The target is a DUF1659 domain-containing protein from Vagococcus.

Target sequence: METIFESKKLELIYEGIGEEKARKQNFGNIKEDTTNEDLAGFASLMGQLAPVEENINSVFVLEKQQINLK

Starting nanobody, numbered sequentially along the chain: EVKLVESGGGLVQPGGSLRLSCAASGFTGDLISMGWYRQTPGKQRDLVADIYLFGLIEYGDSVKGRFTISRDNTKNTVYLQMNSLKPEDTAVYYCARLSPSRGIAYRYWGQGTQVTVSS

A model of the two together, with the target as the first chain:
Amino acid sequence: METIFESKKLELIYEGIGEEKARKQNFGNIKEDTTNEDLAGFASLMGQLAPVEENINSVFVLEKQQINLK
Amino acid sequence: EVKLVESGGGLVQPGGSLRLSCAASGFTGDLISMGWYRQTPGKQRDLVADIYLFGLIEYGDSVKGRFTISRDNTKNTVYLQMNSLKPEDTAVYYCARLSPSRGIAYRYWGQGTQVTVSS
Repeated sequence: METIFESKKLELIYEGIGEEKARKQNFGNIKEDTTNEDLAGFASLMGQLAPVEENINSVFVLEKQQINLK
Repeated sequence: EVKLVESGGGLVQPGGSLRLSCAASGFTGDLISMGWYRQTPGKQRDLVADIYLFGLIEYGDSVKGRFTISRDNTKNTVYLQMNSLKPEDTAVYYCARLSPSRGIAYRYWGQGTQVTVSS
């Protein structure tokens, strides 16, 4: 049985303070060898760049793999 | 000192294609992101596409699947391939770069290039 990496995506969900709903930010084109540690560091950076009213609420990593069934 | 120069805009019919280029020069800070925003008169600039650290790419919802952003790793140049253009894509397209200056991240803007999609 062989698995083939197809894609990896990142979704950041921000929680607002005061008046606003959660905001989502979606990223694609993530290489297979990009680790969850790297992505967590990236998410932390995006949280620092966000307006002070927003905080990162959730970080989702979505990986699609093809499984060859021979 | 720092400069972003867009090119490739113009008039195109619906369903057509255009390719935008943006060359960055004079930046000494590391790249956080570089990409494209667009603006119609009286509205705020909207995200079109942005390339971040680790090659992560973010697209605006209305262009996903039709536009492709890429970057030349040997140059400070980003490209936007725009396919299946619609009249709603008519706007001024701005190159934008997010880079640190004195420990604070700033977003820098080019002058913009007009894209008009009309029959």

All structures and outcomes described here are computed, and none has been measured.

What does Y52F+L56M, a pair of changes in the binder's CDR2, do to the starting design?

Result: Predicted binding is far weaker. In the starting design, our first baseline, Y52 rests against target F27, F42 and M46, and L56 against target F27, I30, L39 and F42. The variant cannot be placed reliably on this hydrophobic patch, and this comparison alone cannot separate the two changes.

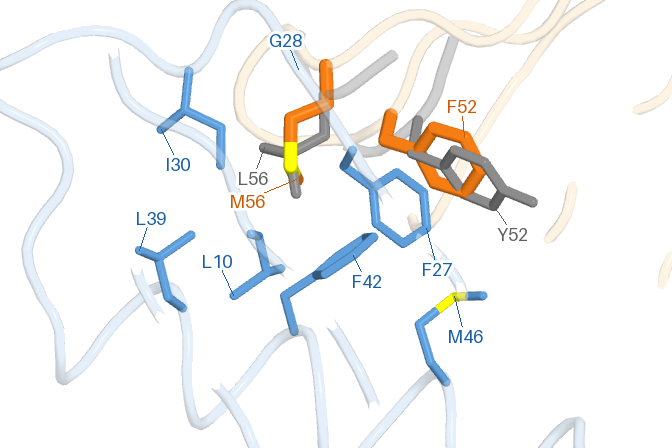
Y52F+L56M near target F27, I30, F42 and M46, with old side chains gray, new ones orange and target residues blue. Throughout, dashed lines are the polar contacts of just the one model drawn; a bond that most other predictions lack is treated as absent in the text.

How does E58V, further along CDR2, fare?

Result: Computed binding goes down sharply. Binder E58 hydrogen-bonds to target Q25 and lies against Q25 and F27 on a strand. Valine is shorter and its side chain cannot hydrogen-bond, which may be why no dependable pose emerges.

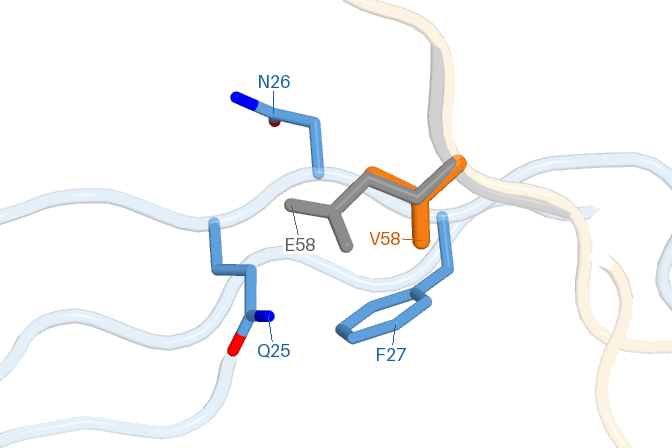
E58V, laid onto the baseline pose, beside target Q25, N26 and F27.

What if L53V shortens a CDR2 side chain?

Result: The variant is a much poorer predicted binder, with an uncertain placement. Binder L53 only grazes F42 and L45 on a target helix. Valine may fall short of them, but such light contact hardly explains so large a loss.

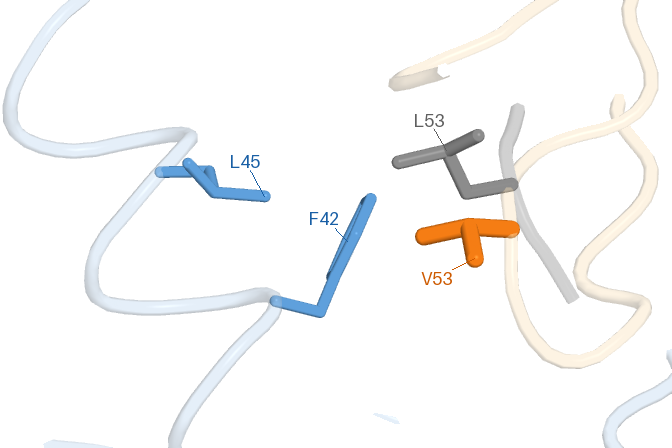
L53V with target F42 and L45.

What happens with a small polar residue at position 58, E58S?

Result: Predicted binding is weaker, and the pose is again in doubt. Serine can hydrogen-bond, but probably lacks glutamate's reach toward target Q25 and F27. The loss is milder than with valine, hinting that polarity counts for something here.

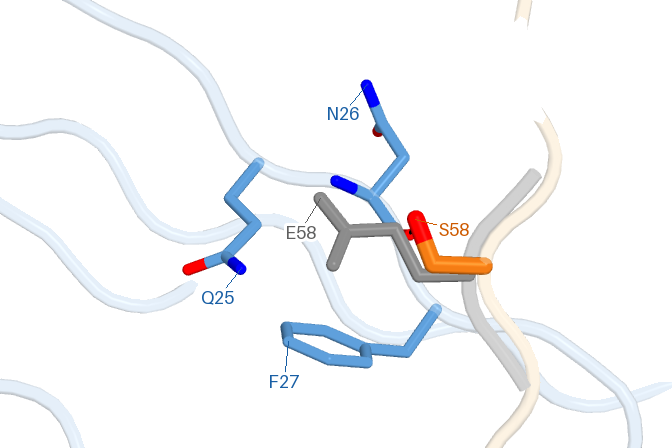
E58S with target Q25, N26 and F27.

Where does F54L, trading a CDR2 ring for an aliphatic chain, take the design?

Result: Computed binding goes up, and this variant becomes the baseline. Leucine sits against target D38 as phenylalanine did, while binder L56 loses touch with target L39. A smaller side chain may fit more easily beside the charged aspartate, though the contacts show no clear reason for the gain.

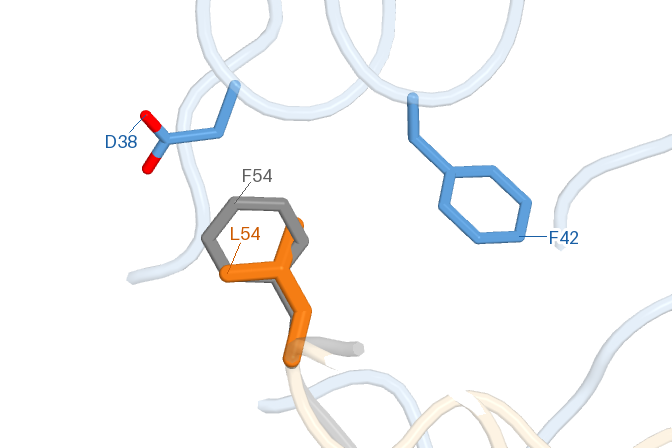
F54L with target D38 and F42.

On this baseline, what does L56M do alone?

Result: Predicted binding is much weaker. Binder L56 nestles among target F27, I30 and F42, whereas the methionine variant has no trustworthy pose. Both residues are hydrophobic, so leucine's branched shape seems to matter. This change could also be enough to account for the loss with Y52F+L56M.

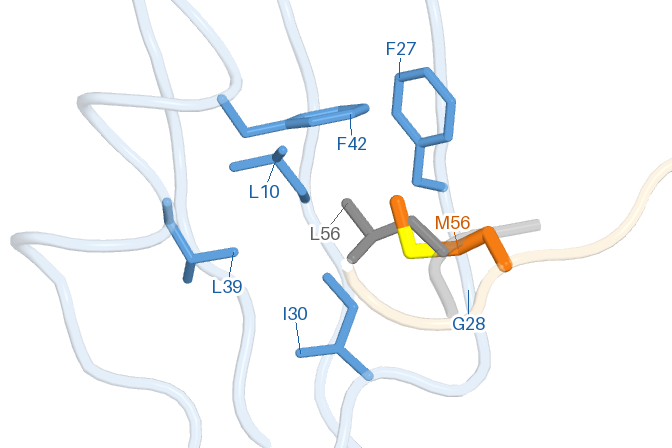
L56M amid target F27, I30, L39 and F42.

What follows from L54K+E58N, which makes CDR2 more positive?

Result: This is a far poorer predicted binder. In the baseline, L54 meets target D38, and E58 meets target Q25 and F27. Lysine could in principle pair with D38, but there is no reliable structure to support that. Asparagine may be too short to replace glutamate, although either change could be responsible.

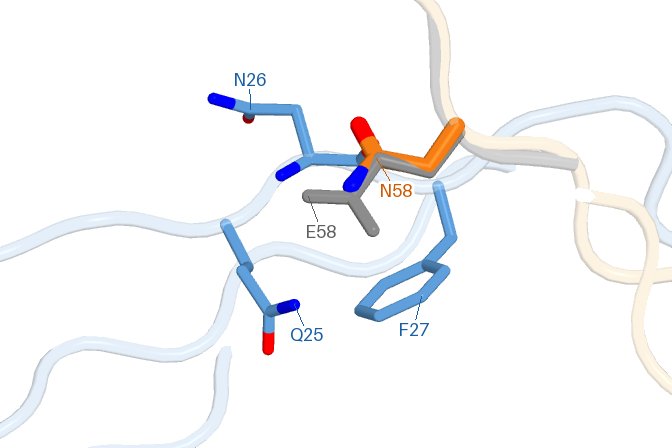
E58N, laid onto the baseline pose, beside target Q25, N26 and F27.

What if G55L gives the CDR2 glycine a side chain?

Result: Computed binding drops steeply. Binder G55 makes a backbone hydrogen bond to N29 in a target loop, and with leucine the binder finds no convincing position. A bulky, greasy group may be ill suited to this polar spot.

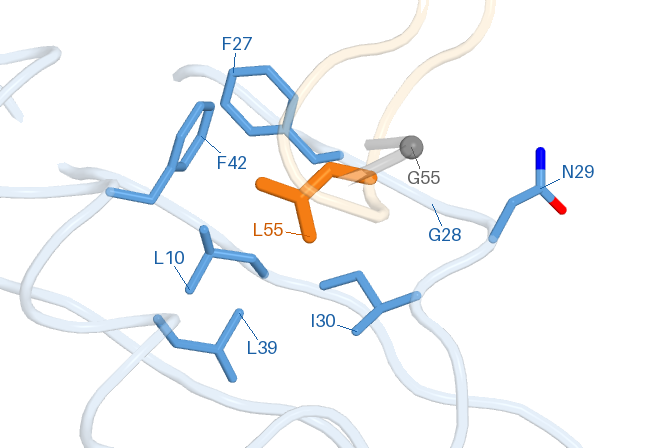
G55L near target F27, G28, N29 and I30.

Turning to CDR3, how does P100M compare?

Result: Predicted binding is stronger, and P100M joins F54L in the baseline. Proline has no consistent contact with the target, while methionine just brushes L45 and L49 on the target helix. The longer side chain may extend the hydrophobic interface, or removing proline may let the loop relax.

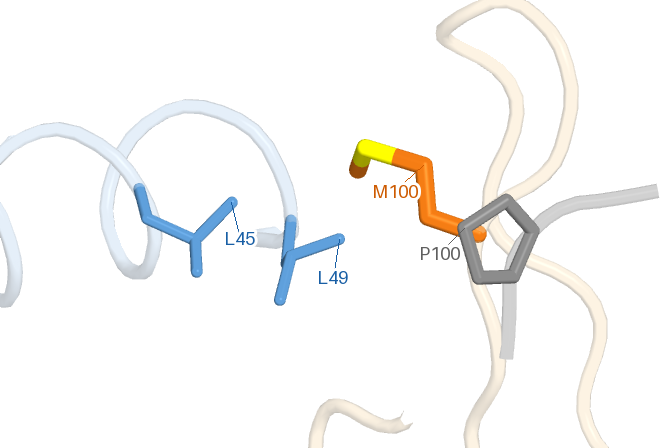
P100M with target L45 and L49.

And what about I32F, which puts an aromatic ring in CDR1?

Result: The variant is a much poorer predicted binder. Binder I32 leans on target L49, but phenylalanine meets L45 and M46 instead. The binder shifts, and its L53 loses contact with target F42. The ring seems too large to fit without displacing the rest of the interface.

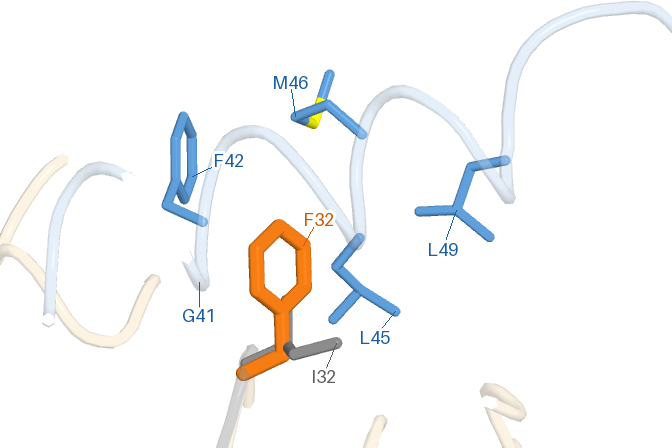
I32F, with the baseline binder laid onto the new pose, near target F42, L45, M46 and L49.

Back in CDR2, what is the effect of Y52L?

Result: Computed binding goes far down. Tyrosine spans target F27, F42 and M46, and the leucine variant cannot be positioned with confidence. Leucine presumably lacks the reach and flat face needed to bridge the target's strand and helix.

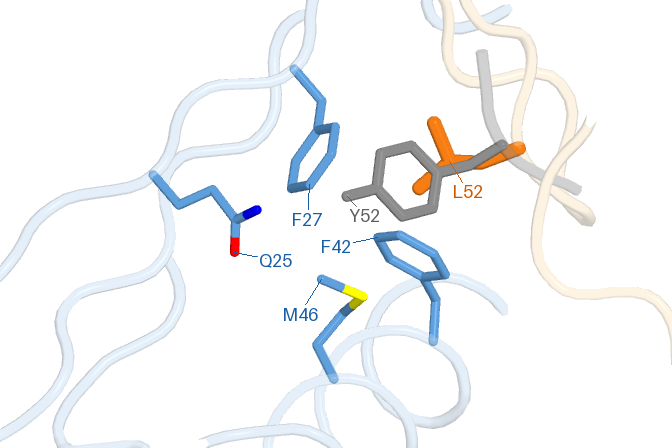
Y52L with target Q25, F27, F42 and M46.

How do the CDR2 changes L53I+G55D play out together?

Result: The variant is a better predicted binder, and both changes are carried forward. I53 keeps leucine's contact with target F42, D55 keeps the backbone hydrogen bond to target N29, and binder L56 regains target L39. Neither change can be credited alone. Position 55 evidently need not be glycine, and aspartate may suit the polar loop better than leucine does.

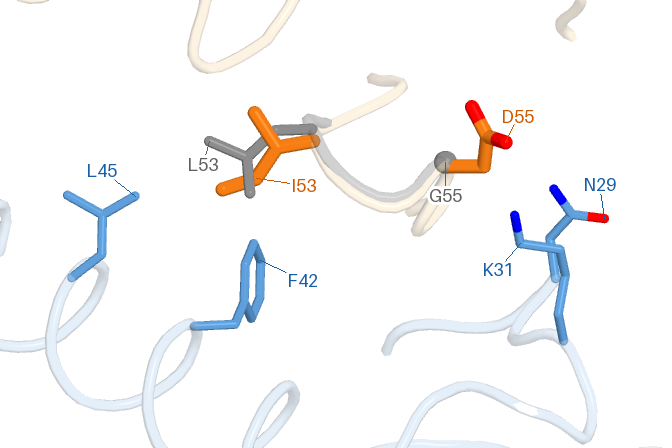
L53I+G55D with target N29, K31, F42 and L45.

What happens when L56I swaps leucine for its isomer?

Result: Predicted binding is far weaker. Isoleucine still touches target F27, I30 and F42, but misses L39. Its neighbours suffer too: binder D55 loses its hydrogen bond to target N29, and binder I57 loses both its backbone hydrogen bond with target G28 and its contact with N29. Branching closer to the main chain may push this stretch of CDR2 out of alignment.

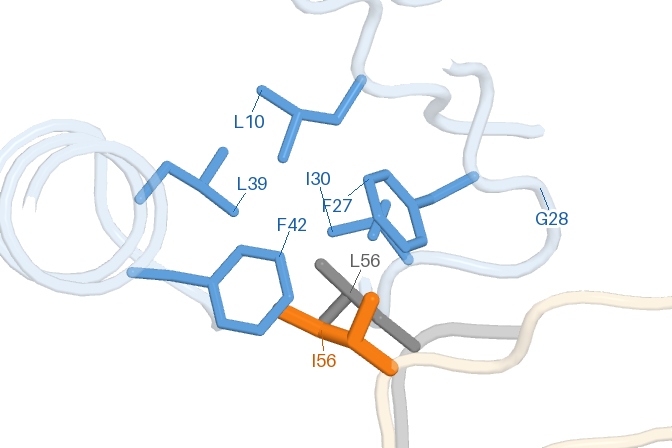
L56I amid target F27, G28, I30, L39 and F42.

What does Y52F do by itself?

Result: Computed binding is essentially unchanged, and the baseline keeps tyrosine. Phenylalanine covers the same target residues, F27, F42 and M46, so the hydroxyl appears dispensable. This points again to L56M as the likely problem in the first variant.

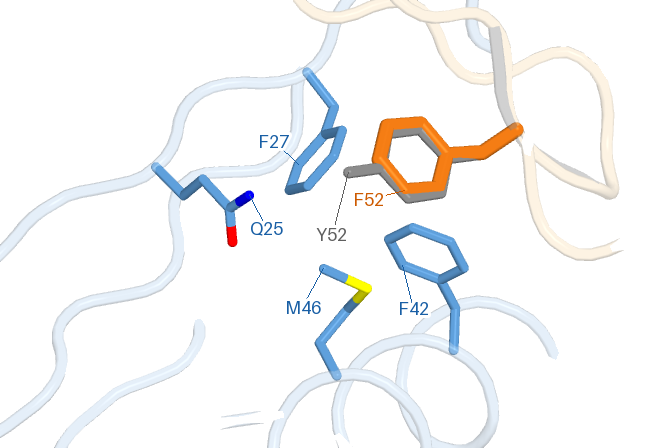
Y52F with target Q25, F27, F42 and M46.

How about I57T+L98V, with one change in CDR2 and one in CDR3?

Result: Predicted binding is about the same, so neither change is kept. Like isoleucine, T57 pairs its backbone with target G28 and rests against N29, as might be expected where the hydrogen bond needs no particular side chain. V98 gives up leucine's faint contact with target L49. Elsewhere, binder I32 trades target L49 for L45 and binder L56 loses target L39, at no evident net cost.

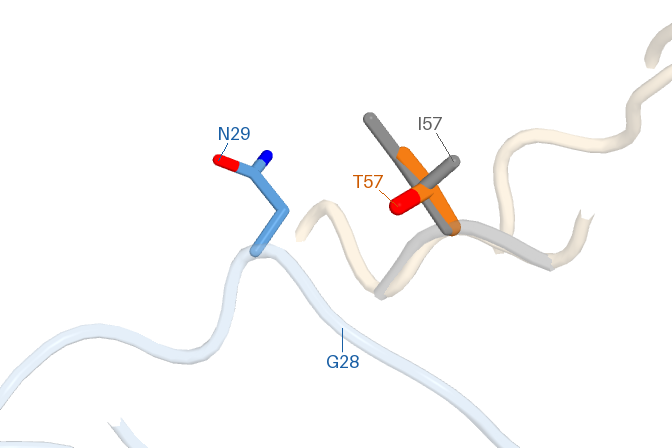
I57T with target G28 and N29.

What comes of placing a beta-branched residue at position 52, Y52I?

Result: This is a far poorer predicted binder, without a well-defined pose. As with leucine, a compact aliphatic side chain seems unable to replace a ring across target F27, F42 and M46.

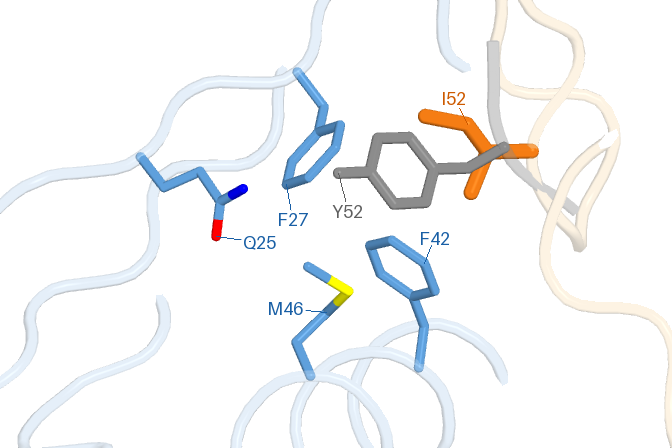
Y52I with target Q25, F27, F42 and M46.

And how does a flexible, unbranched residue there, Y52M, behave?

Result: Computed binding goes down, though less than with leucine or isoleucine. Methionine holds on to target F27 and F42 but loses M46. Its length and flexibility may let it stand in for part of the ring.

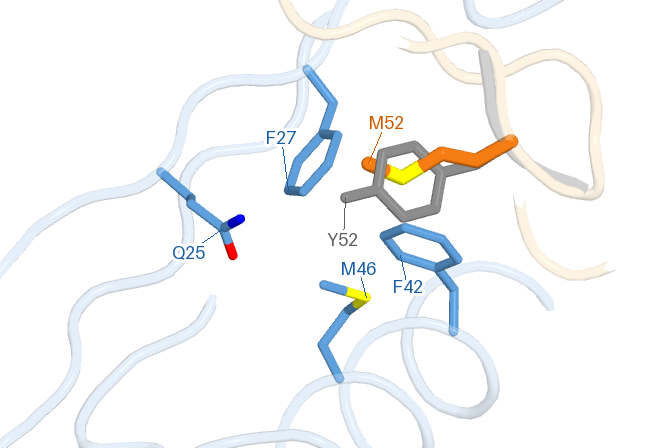
Y52M with target Q25, F27, F42 and M46.

The best design overall carries L53I+F54L+G55D+P100M. It is a far better predicted binder than the start, and its interface is modelled with confidence.

Final sequence: EVKLVESGGGLVQPGGSLRLSCAASGFTGDLISMGWYRQTPGKQRDLVADIYILDLIEYGDSVKGRFTISRDNTKNTVYLQMNSLKPEDTAVYYCARLSMSRGIAYRYWGQGTQVTVSS

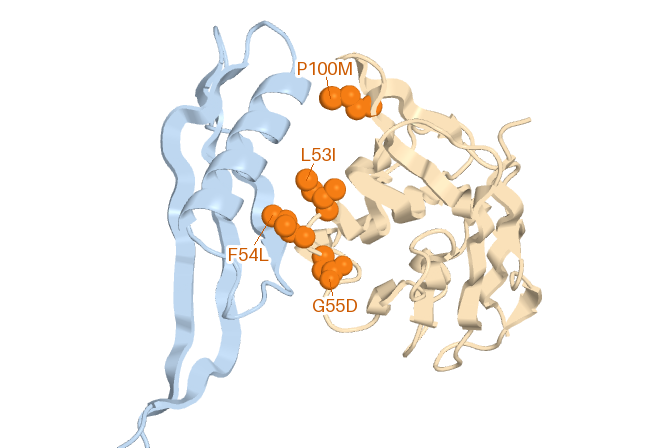
The whole final complex, with the target pale blue, the binder pale orange and the side chains that differ from the start as orange spheres.

What, then, does this target want from a binder? The predictions favor a CDR2 that covers the hydrophobic patch around target F27 and F42 while hydrogen-bonding to the adjoining strand and loop. Binder position 52 does best with an aromatic ring, either tyrosine or phenylalanine, and position 56 with leucine. At 58, glutamate, which reaches target Q25, is favored over the shorter residues tried. Positions 55 and 57 hold target N29 and G28 through backbone hydrogen bonds and allow some choice: glycine or aspartate at 55, and isoleucine or apparently threonine at 57.

Along the target helix, the predictions favor binder leucine or isoleucine at 53, leucine over phenylalanine at 54, methionine over proline at 100, and isoleucine at 32. They argue against aliphatic residues at 52, valine at 53, leucine at 55 and phenylalanine at 32, and against even such close substitutes as methionine or isoleucine at 56. Hydrophobicity alone appears insufficient on this surface, where a side chain also needs suitable length and branching.